Q: The target is a DUF1033 family protein from Abyssicoccus albus: MGYQICIIKSDFEGWFLFDDWKDYIIHSTEVISDMDRFIDIYQSLYTQYSKCRNQIKIGEYDILSMSNPKEVTYCESCEEDLQIYYSFIILKDNDVCNSPVNLSGII

The starting design is an antibody Fv: VH: EVQLVESGGGLVQPGGSLRLSCAASGYTYKNVFDHWVRQAPGKGLEWVGYNNAFIRFENYNEKFKGRFTISSDKSKNTAYLQMNSLRAEDTAVYYCSRQGSSGYPEYWGQGTLVTVSS VL: DIQMTQSPSSLSASVGDRVTITCRASQAVYEFLAWYQQKPGKAPKLLIYSASSLQTGVPSRFSGSGSGTDFTLTISSLQPEDFATYYCQERYVEYYTFGQGTKVEIK

Predicted complex (target, then binder):
Amino acid sequence: MGYQICIIKSDFEGWFLFDDWKDYIIHSTEVISDMDRFIDIYQSLYTQYSKCRNQIKIGEYDILSMSNPKEVTYCESCEEDLQIYYSFIILKDNDVCNSPVNLSGII
Amino acid sequence: EVQLVESGGGLVQPGGSLRLSCAASGYTYKNVFDHWVRQAPGKGLEWVGYNNAFIRFENYNEKFKGRFTISSDKSKNTAYLQMNSLRAEDTAVYYCSRQGSSGYPEYWGQGTLVTVSS
Amino acid sequence: DIQMTQSPSSLSASVGDRVTITCRASQAVYEFLAWYQQKPGKAPKLLIYSASSLQTGVPSRFSGSGSGTDFTLTISSLQPEDFATYYCQERYVEYYTFGQGTKVEIK
Repeated sequence: MGYQICIIKSDFEGWFLFDDWKDYIIHSTEVISDMDRFIDIYQSLYTQYSKCRNQIKIGEYDILSMSNPKEVTYCESCEEDLQIYYSFIILKDNDVCNSPVNLSGII
Repeated sequence: EVQLVESGGGLVQPGGSLRLSCAASGYTYKNVFDHWVRQAPGKGLEWVGYNNAFIRFENYNEKFKGRFTISSDKSKNTAYLQMNSLRAEDTAVYYCSRQGSSGYPEYWGQGTLVTVSS
Repeated sequence: DIQMTQSPSSLSASVGDRVTITCRASQAVYEFLAWYQQKPGKAPKLLIYSASSLQTGVPSRFSGSGSGTDFTLTISSLQPEDFATYYCQERYVEYYTFGQGTKVEIK
């Protein structure tokens, strides 16, 4: 019983949860059962990823998305540069869920 | 079941360029991280970087930014390492490695030797 | 910028011995650590991932432990085929940093 933190890297904010969103996972934790450990790991990962990404928003399911305006990727079918986002998505039993803890004190 | 084969190594002069290839066979995921790792003679492993063509992202050890580019061709299930402005200290065996379900470089090729010498 | 330091740099042991190799990170990497074995002239082989998870096909005499900054690879009963160099490797955020290696020689 516990939670996982999934980090995706994509050209969309993670709270859109497109049908294929799991294909964008670049990092995920093992199942974390201890909430003090969950807080510690989440805050530690947030600190590291936000060093270079100061555009930070939280959306549905407490999904955190971070971006740096200088980090873009060219989309040939769109013929434009798209913004790169790093998003933290929390899972319980492989389903997206709200944070088990209040993120406002951690971020 | 996943097999990786590097090619393109050889002798090159300082200041030269070389492109290495890593052909993969076996099951293909959309979200595939193709890593390059090098090992100078008698030395340890050094991570060069990765490319993921599906999410169109790449990341590099800061040491190599600007000189090395990692790319992938999903239609050929092949990763590439383009090396420019080569120096003697770039002499090494270069391995490609594909990240597996573990989340770590799990499948490895045999390596290809690059020698940078006058 | 995480540095991974292994100890010892080399060791000699007899068949049947318990061998312990340590890896220290310059900052917390939590569970995001792997161990590899490399035999002369061959590519590295993943042994342990996520600090303590045994890779499929790896003998049960290999085990990993540790948390935070201090990690240990243990070979419970050294076999002749375990002559190799062992590497730890972190993947805490965006980099995949290897330790310098530990050479294990069989007496």

How does it sit on the target?

A: All structures and binding effects here are computed, and only experiments could confirm them. H: and L: mark the antibody's heavy and light chains, target residues have no prefix, and numbering runs sequentially along each chain.

The heavy chain covers the target from Asp23 to Ile26, with CDR-H2 also reaching Lys9 and its neighbors. The light chain meets His27, Thr29, Glu30 and the helix face from Arg37 to Tyr49.

Q: What happens with tyrosine in place of H:Ser102?

A: The mutant ranks far lower than the starting design. This CDR-H3 serine has no steady contact with the target, and the tyrosine version cannot be placed reliably, so the contacts leave the drop unexplained.

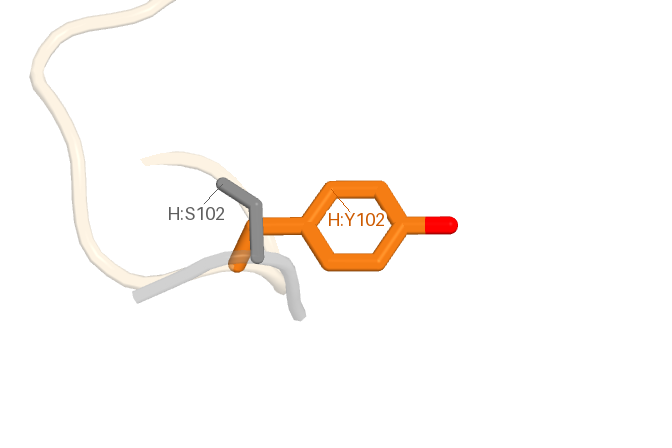
Tyrosine in place of H:Ser102, with the old side chain gray and the new one orange; target residues, blue in close-ups, are too distant to appear. These views use one predicted model apiece and draw its polar contacts as dashes; the discussion ignores those that don't recur across predictions.

Q: And arginine in place of H:Ile55, with lysine in place of L:Arg91?

A: The pair is predicted to destabilize the complex severely. H:Ile55 in CDR-H2 rests against Tyr24, while L:Arg91 in CDR-L3 hydrogen-bonds to His27 and the Ile26 backbone. No dependable pose emerges afterward. Added charge may spoil the hydrophobic contact, or lysine may fail to reproduce arginine's bonds.

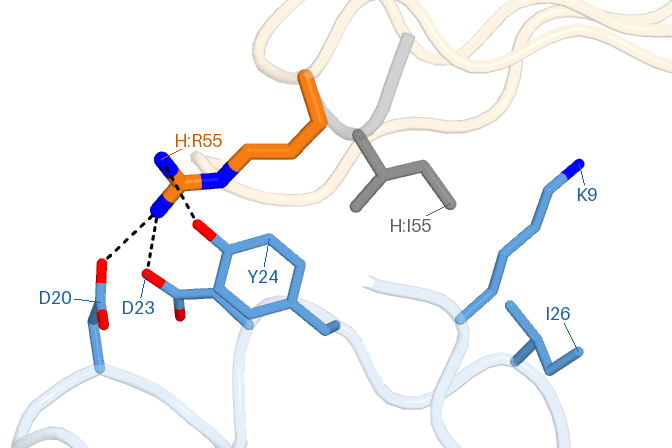
Arginine in place of H:Ile55, with target Lys9, Asp23, Tyr24 and Ile26.

Q: What about aspartate in place of H:Phe57 and isoleucine in place of L:Val93?

A: This mutant ranks much lower. H:Phe57 lies against Lys9, Ser10 and Ile84, and L:Val93 against Gln48 and Tyr49. One edit trades a ring for a charge and the other adds bulk beside the helix, but the new pose is uncertain and this mutant cannot separate their effects.

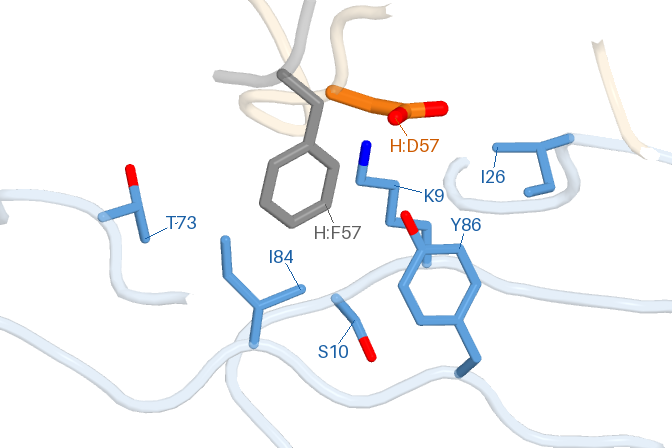
Aspartate in place of H:Phe57, laid onto the earlier pose near target Lys9, Ser10 and Ile84.

Q: Leucine in place of H:Phe33, plus threonine in place of L:Tyr92?

A: A large destabilization is predicted. H:Phe33 in CDR-H1 covers Ile26, and L:Tyr92 hydrogen-bonds to Ser44 while lying along Leu45 and Gln48. The mutant has no convincing pose. Smaller side chains plausibly fall short of these surfaces, though either edit could be responsible.

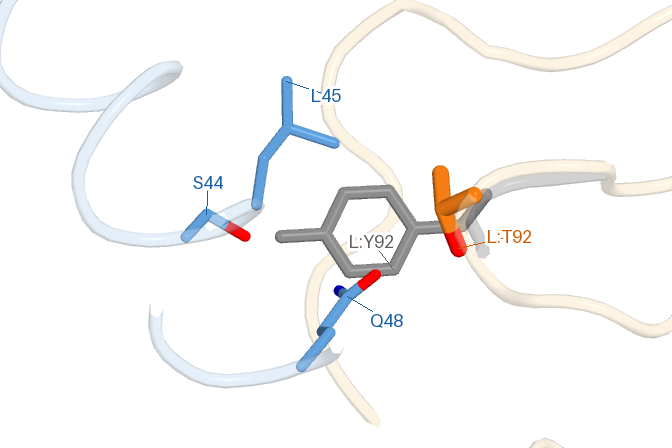
Threonine in place of L:Tyr92, with target Ser44, Leu45 and Gln48.

Q: How does phenylalanine in place of H:Ile55 fare?

A: It ranks far lower. Isoleucine contacts Tyr24, whereas phenylalanine leaves the antibody without a reliable placement. Both are hydrophobic, which suggests that size or shape matters here.

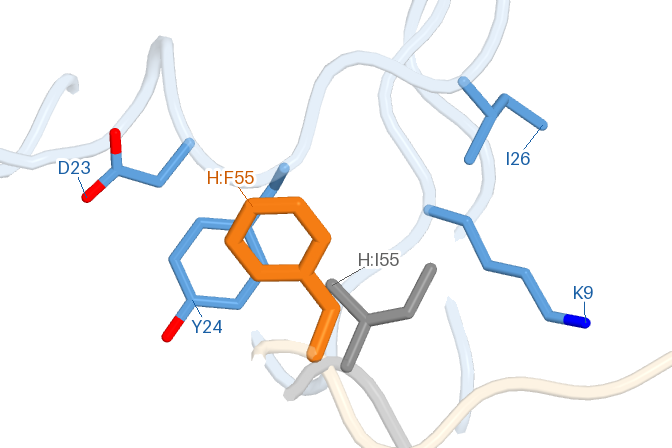
Phenylalanine in place of H:Ile55, with target Lys9, Asp23, Tyr24 and Ile26.

Q: And arginine in place of L:Glu94?

A: That edit is predicted to destabilize the complex strongly. The CDR-L3 glutamate touches Tyr49 and forms a salt bridge with Arg53. Reversing its charge probably brings repulsion from Arg53, although the new pose is too uncertain to show it.

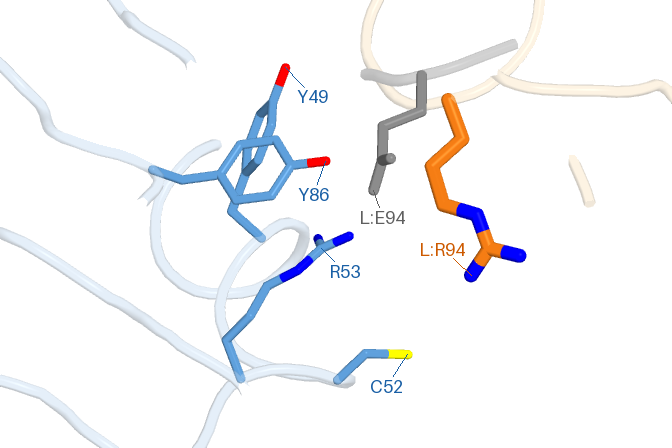
Arginine in place of L:Glu94, laid onto the earlier pose near target Tyr49 and Arg53.

Q: What comes of aspartate in place of L:Phe32 with threonine in place of L:Arg91?

A: The ranking is about unchanged, and the starting design remains the running best. L:Phe32 originally sits against His27 and Thr29, with L:Arg91 bonding to Ile26 and His27. The mutant docks differently, its aspartate against Cys52 and its threonine grazing Lys51. The tie therefore says little about how these edits suit the original site.

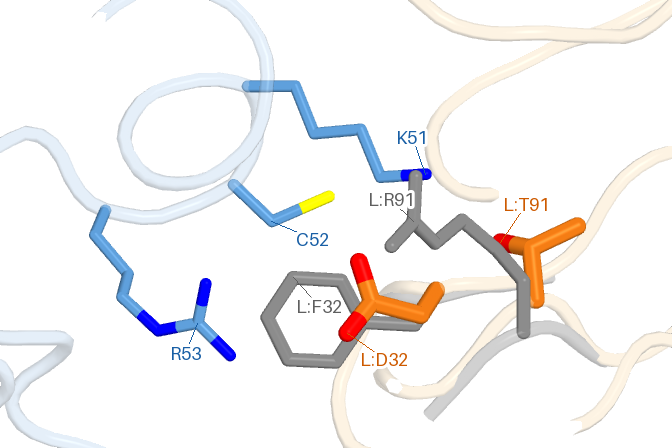
Aspartate in place of L:Phe32 and threonine in place of L:Arg91, with the old binder laid onto the new pose near target Lys51, Cys52 and Arg53.

Q: What about tyrosine in place of H:Ser102 together with lysine in place of L:Ser53?

A: This mutant ranks far higher and becomes the running best, so both edits carry forward. Neither serine has a steady target contact, nor does the new tyrosine. The lysine, in CDR-L2, just brushes Glu30.

Since the tyrosine alone ranks far lower, the lysine makes the difference between those two mutants, though its effect without the tyrosine is unknown. Attraction to the acidic Glu30 is plausible, but so slight a contact hardly explains so large a gain.

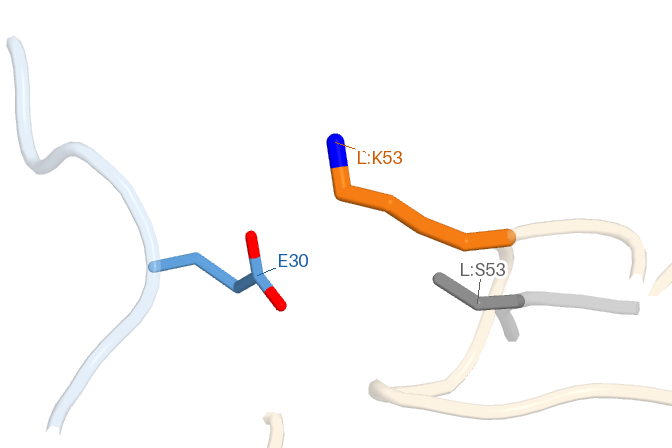
Lysine in place of L:Ser53, with target Glu30.

Q: From there, histidine in place of H:Asn31 and tyrosine in place of L:Arg91?

A: Together they rank far below the running best. H:Asn31 in CDR-H1 hydrogen-bonds to the backbone of Asp23 and Ile25, and L:Arg91 to His27. In the mutant's different pose, histidine only skims Lys22 and Ile25, while the tyrosine's backbone bonds to Gln48. Either ring may fit poorly where the original polar group sits.

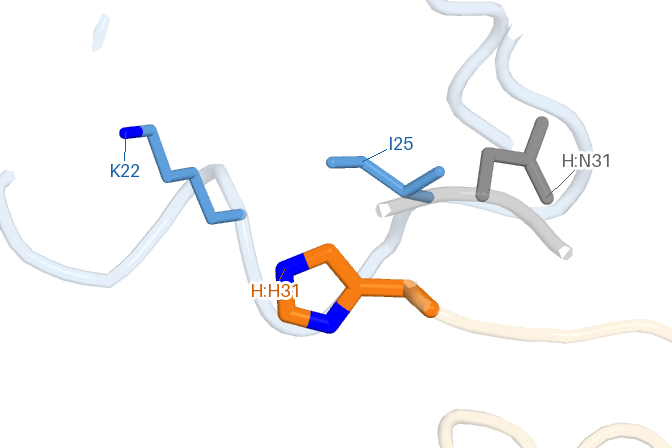
Histidine in place of H:Asn31, with the old binder laid onto the new pose near target Lys22 and Ile25.

Q: What does isoleucine in place of H:Phe57 do?

A: It is predicted to destabilize the complex greatly. Phenylalanine leans on Lys9, but isoleucine makes only glancing contact with Asp23 and Ile25 in a shifted pose. Also lost are the H:Lys30 salt bridge to Asp23, the H:Asn31 bond to Ile25 and the H:Phe54 contact with Tyr24. A hold on Lys9 may help keep the heavy chain aligned.

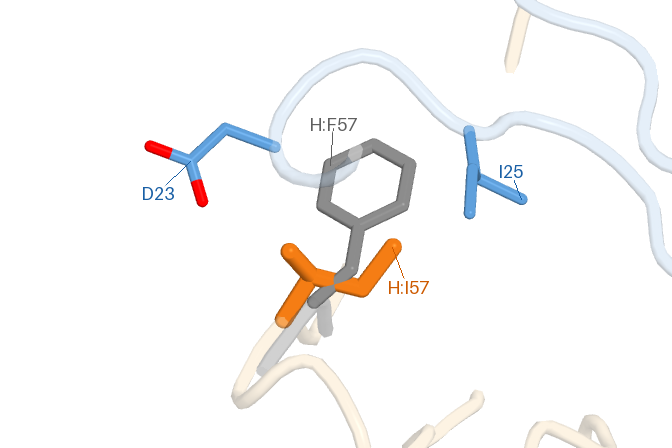
Isoleucine in place of H:Phe57, with the old binder laid onto the new pose near target Asp23 and Ile25.

Q: Lysine in place of H:Arg56, along with glutamine in place of L:Glu94?

A: The result ranks much lower. In the running best, H:Arg56 hydrogen-bonds to Thr73 and L:Glu94 scarcely reaches Tyr49. The mutant has no trustworthy pose. Arginine's longer reach or glutamate's charge could matter, but their contributions cannot be separated.

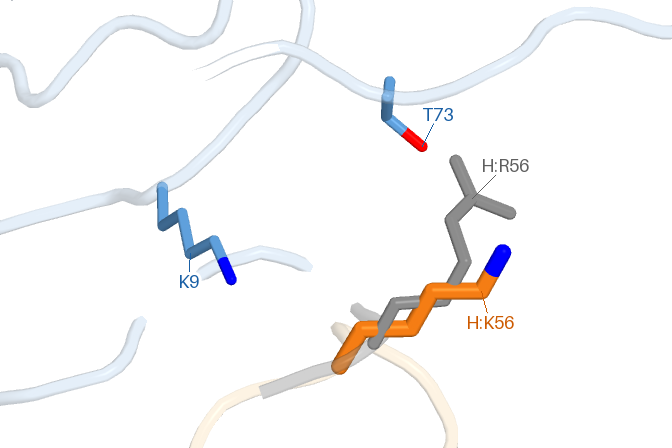
Lysine in place of H:Arg56, with target Lys9 and Thr73.

Q: And glycine in place of L:Tyr92?

A: The prediction is a far less stable complex. The tyrosine bonds to Ser44, lies against Leu45 and Gln48, and holds His27 through its own backbone. With glycine, no clear pose emerges. Removing the ring and loosening the loop probably both hurt, in keeping with the earlier mutant carrying threonine here.

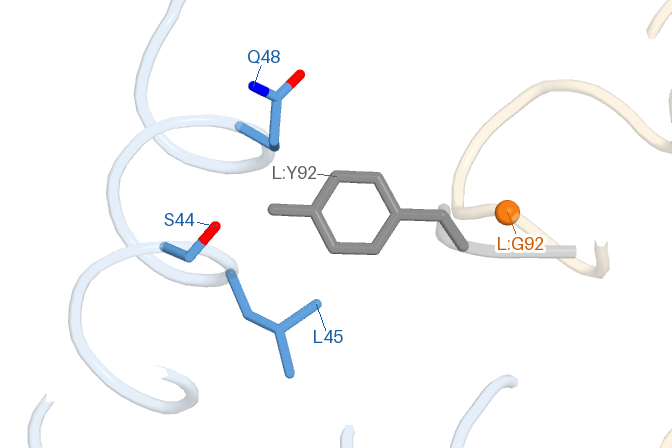
Glycine in place of L:Tyr92, laid onto the earlier pose near target Ser44, Leu45 and Gln48.

Q: How about leucine in place of L:Ser50 and serine in place of L:Arg91?

A: That combination ranks far lower. L:Ser50 in CDR-L2 hydrogen-bonds to Glu30, and L:Arg91 to His27, but the mutant's placement is unresolved. Leucine has no hydroxyl to offer Glu30 and serine is probably too short for His27, so either loss could account for the drop.

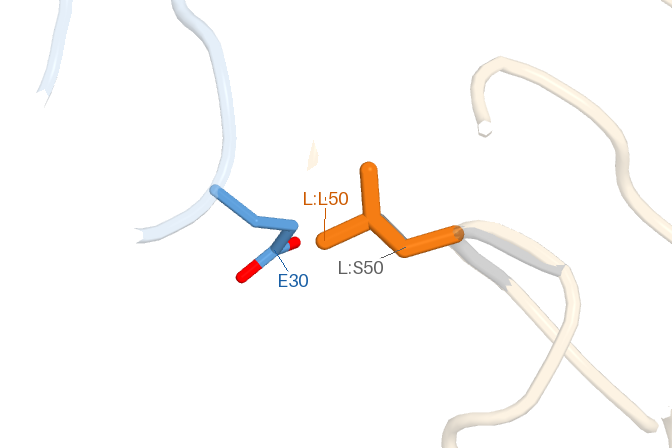
Leucine in place of L:Ser50, laid onto the earlier pose near target Glu30.

Q: What follows from serine in place of L:Tyr30?

A: It is predicted to destabilize the complex substantially. This CDR-L1 tyrosine hydrogen-bonds to Asp40 and spreads over Asp40, Ile41 and Ser44, whereas serine only grazes Ile41. New contacts appear elsewhere, from L:Gln27 to Gln48, L:Phe32 to Leu45 and L:Glu94 to Tyr86, but they apparently cannot replace the ring's coverage of the helix.

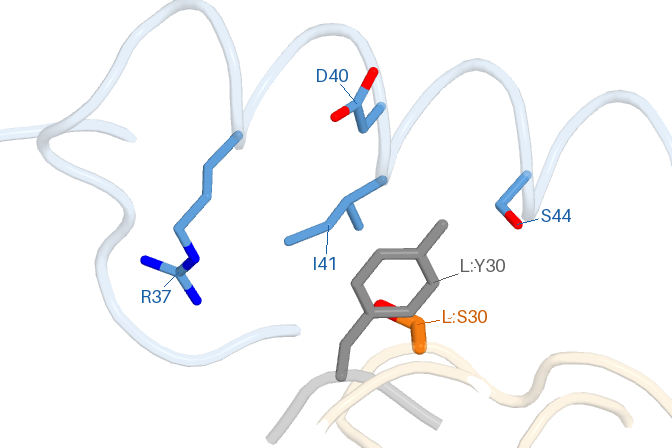
Serine in place of L:Tyr30, with target Arg37, Asp40, Ile41 and Ser44.

Q: And aspartate in place of H:Phe57 by itself?

A: It ranks far higher and is carried into the new running best. Aspartate keeps the contact with Lys9 and adds a salt bridge to it, which neither phenylalanine nor isoleucine can form. Nearby, H:Ile55 gains contact with Ile26, and H:Arg56 bonds to the Tyr74 backbone and, through its own backbone, to Lys9. H:Asn31 loses its bond to Ile25.

The charge pair seems to seat CDR-H2 more firmly. The earlier drop with this aspartate may reflect the accompanying isoleucine in place of L:Val93, or the different background.

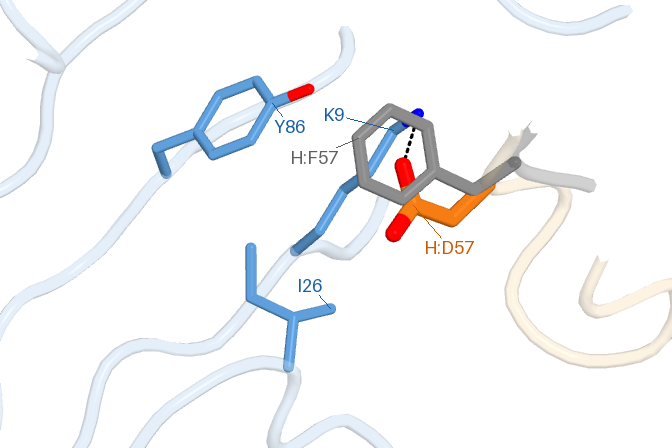
Aspartate in place of H:Phe57, with target Lys9, Ile26 and Tyr86.

Q: What about tyrosine in place of L:Arg91 with isoleucine in place of L:Val93?

A: These edits are predicted to destabilize the complex sharply. L:Arg91 holds His27 and the Ile26 backbone, while L:Val93 meets Gln48 and Tyr49. The mutant sits differently, with tyrosine bonding to Gln48 and isoleucine against Lys9 and Ile26. CDR-L3 appears to lose its alignment, though neither edit can be blamed alone.

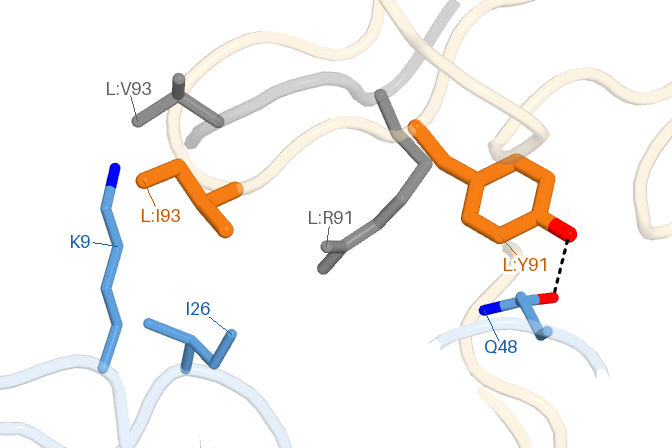
Isoleucine in place of L:Val93 and tyrosine in place of L:Arg91, with the old binder laid onto the new pose near target Lys9, Ile26 and Gln48.

Q: Valine in place of H:Ile55, again with tyrosine in place of L:Arg91?

A: This mutant ranks much lower. H:Ile55 touches Lys9, Tyr24 and Ile26, but the shorter valine keeps only Tyr24. The tyrosine gives up arginine's bonds to Ile26 and His27 for a backbone bond to Gln48. As in the other mutants with this tyrosine, the pose changes, which casts suspicion on it without isolating it.

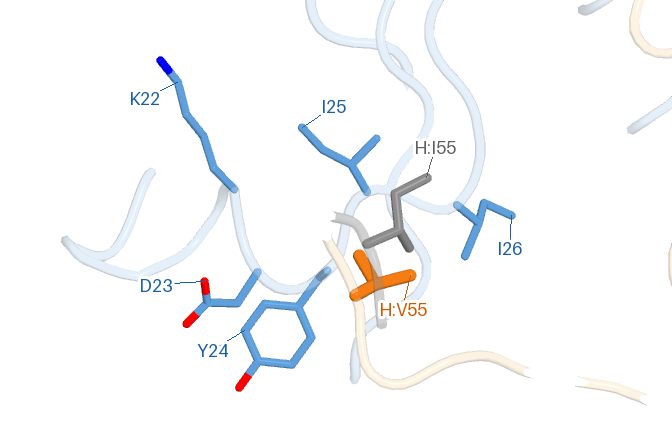
Valine in place of H:Ile55, with the old binder laid onto the new pose near target Asp23, Tyr24 and Ile26.

Q: How does arginine in place of H:Phe54 fare?

A: It ranks about level, so the running best keeps phenylalanine. That ring rests on Asp23 and Tyr24, whereas arginine forms salt bridges with Asp20 and Asp23. H:Asn31 regains its bond to Ile25 and H:Asp57 reaches Ile26, but H:Ile55 loses Lys9 and Ile26. The gains appear to cancel against the lost packing.

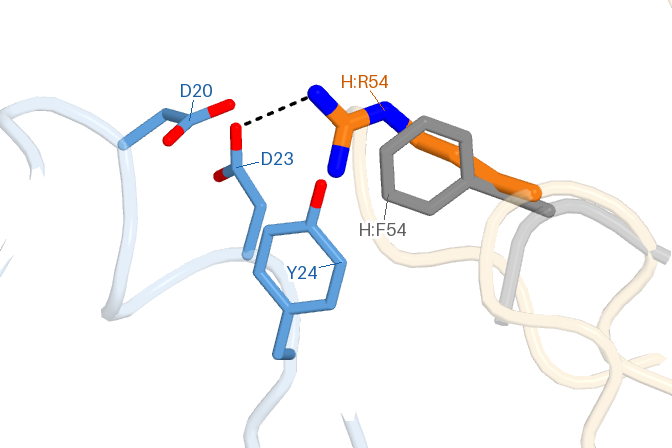
Arginine in place of H:Phe54, with target Asp20, Asp23 and Tyr24.

Q: Which design is best overall?

A: It has tyrosine in place of H:Ser102, lysine in place of L:Ser53 and aspartate in place of H:Phe57. It ranks far higher than the start, and its interface is predicted with confidence.

Its sequence is: VH: EVQLVESGGGLVQPGGSLRLSCAASGYTYKNVFDHWVRQAPGKGLEWVGYNNAFIRDENYNEKFKGRFTISSDKSKNTAYLQMNSLRAEDTAVYYCSRQGSYGYPEYWGQGTLVTVSS VL: DIQMTQSPSSLSASVGDRVTITCRASQAVYEFLAWYQQKPGKAPKLLIYSASKLQTGVPSRFSGSGSGTDFTLTISSLQPEDFATYYCQERYVEYYTFGQGTKVEIK

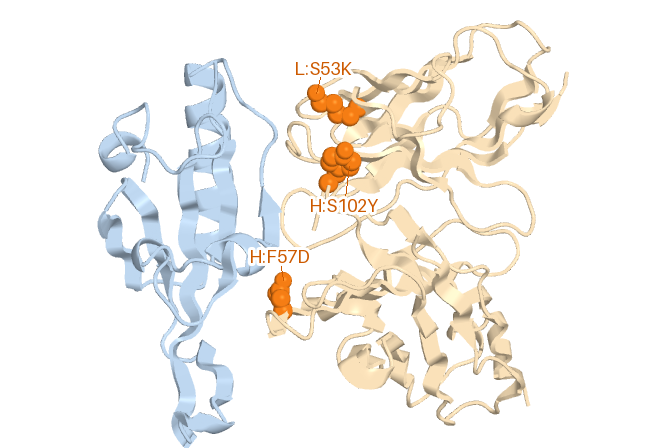
The whole final complex, with the target pale blue, the binder pale orange and the side chains that differ from the start as orange spheres.

Q: What does this target want from a binder?

A: The predictions favor an acidic side chain at H:57 to pair with Lys9. Near Glu30 they favor a small hydrogen-bond donor at L:50 and lysine at L:53, seen only alongside H:Tyr102. On the helix they favor tyrosines at L:30 and L:92, which combine broad packing with bonds to Asp40 and Ser44, flanked by L:Glu31 against Arg37 and the compact L:Val93.

From Asp23 to His27, the preferred pose uses hydrogen bonds from H:Asn31 and L:Arg91, with packing from H:Ile55, H:Phe33 and L:Phe32. H:Arg56 adds bonds to Thr73 and Tyr74, while H:54 accepts either phenylalanine or arginine.

The single edits argue against shrinking L:Tyr30 or L:Tyr92, phenylalanine at H:55, isoleucine at H:57 and reversing the charge at L:94. Replacing L:Arg91 also looks risky, since no such mutant reliably keeps the pose, although that evidence comes entirely from paired edits.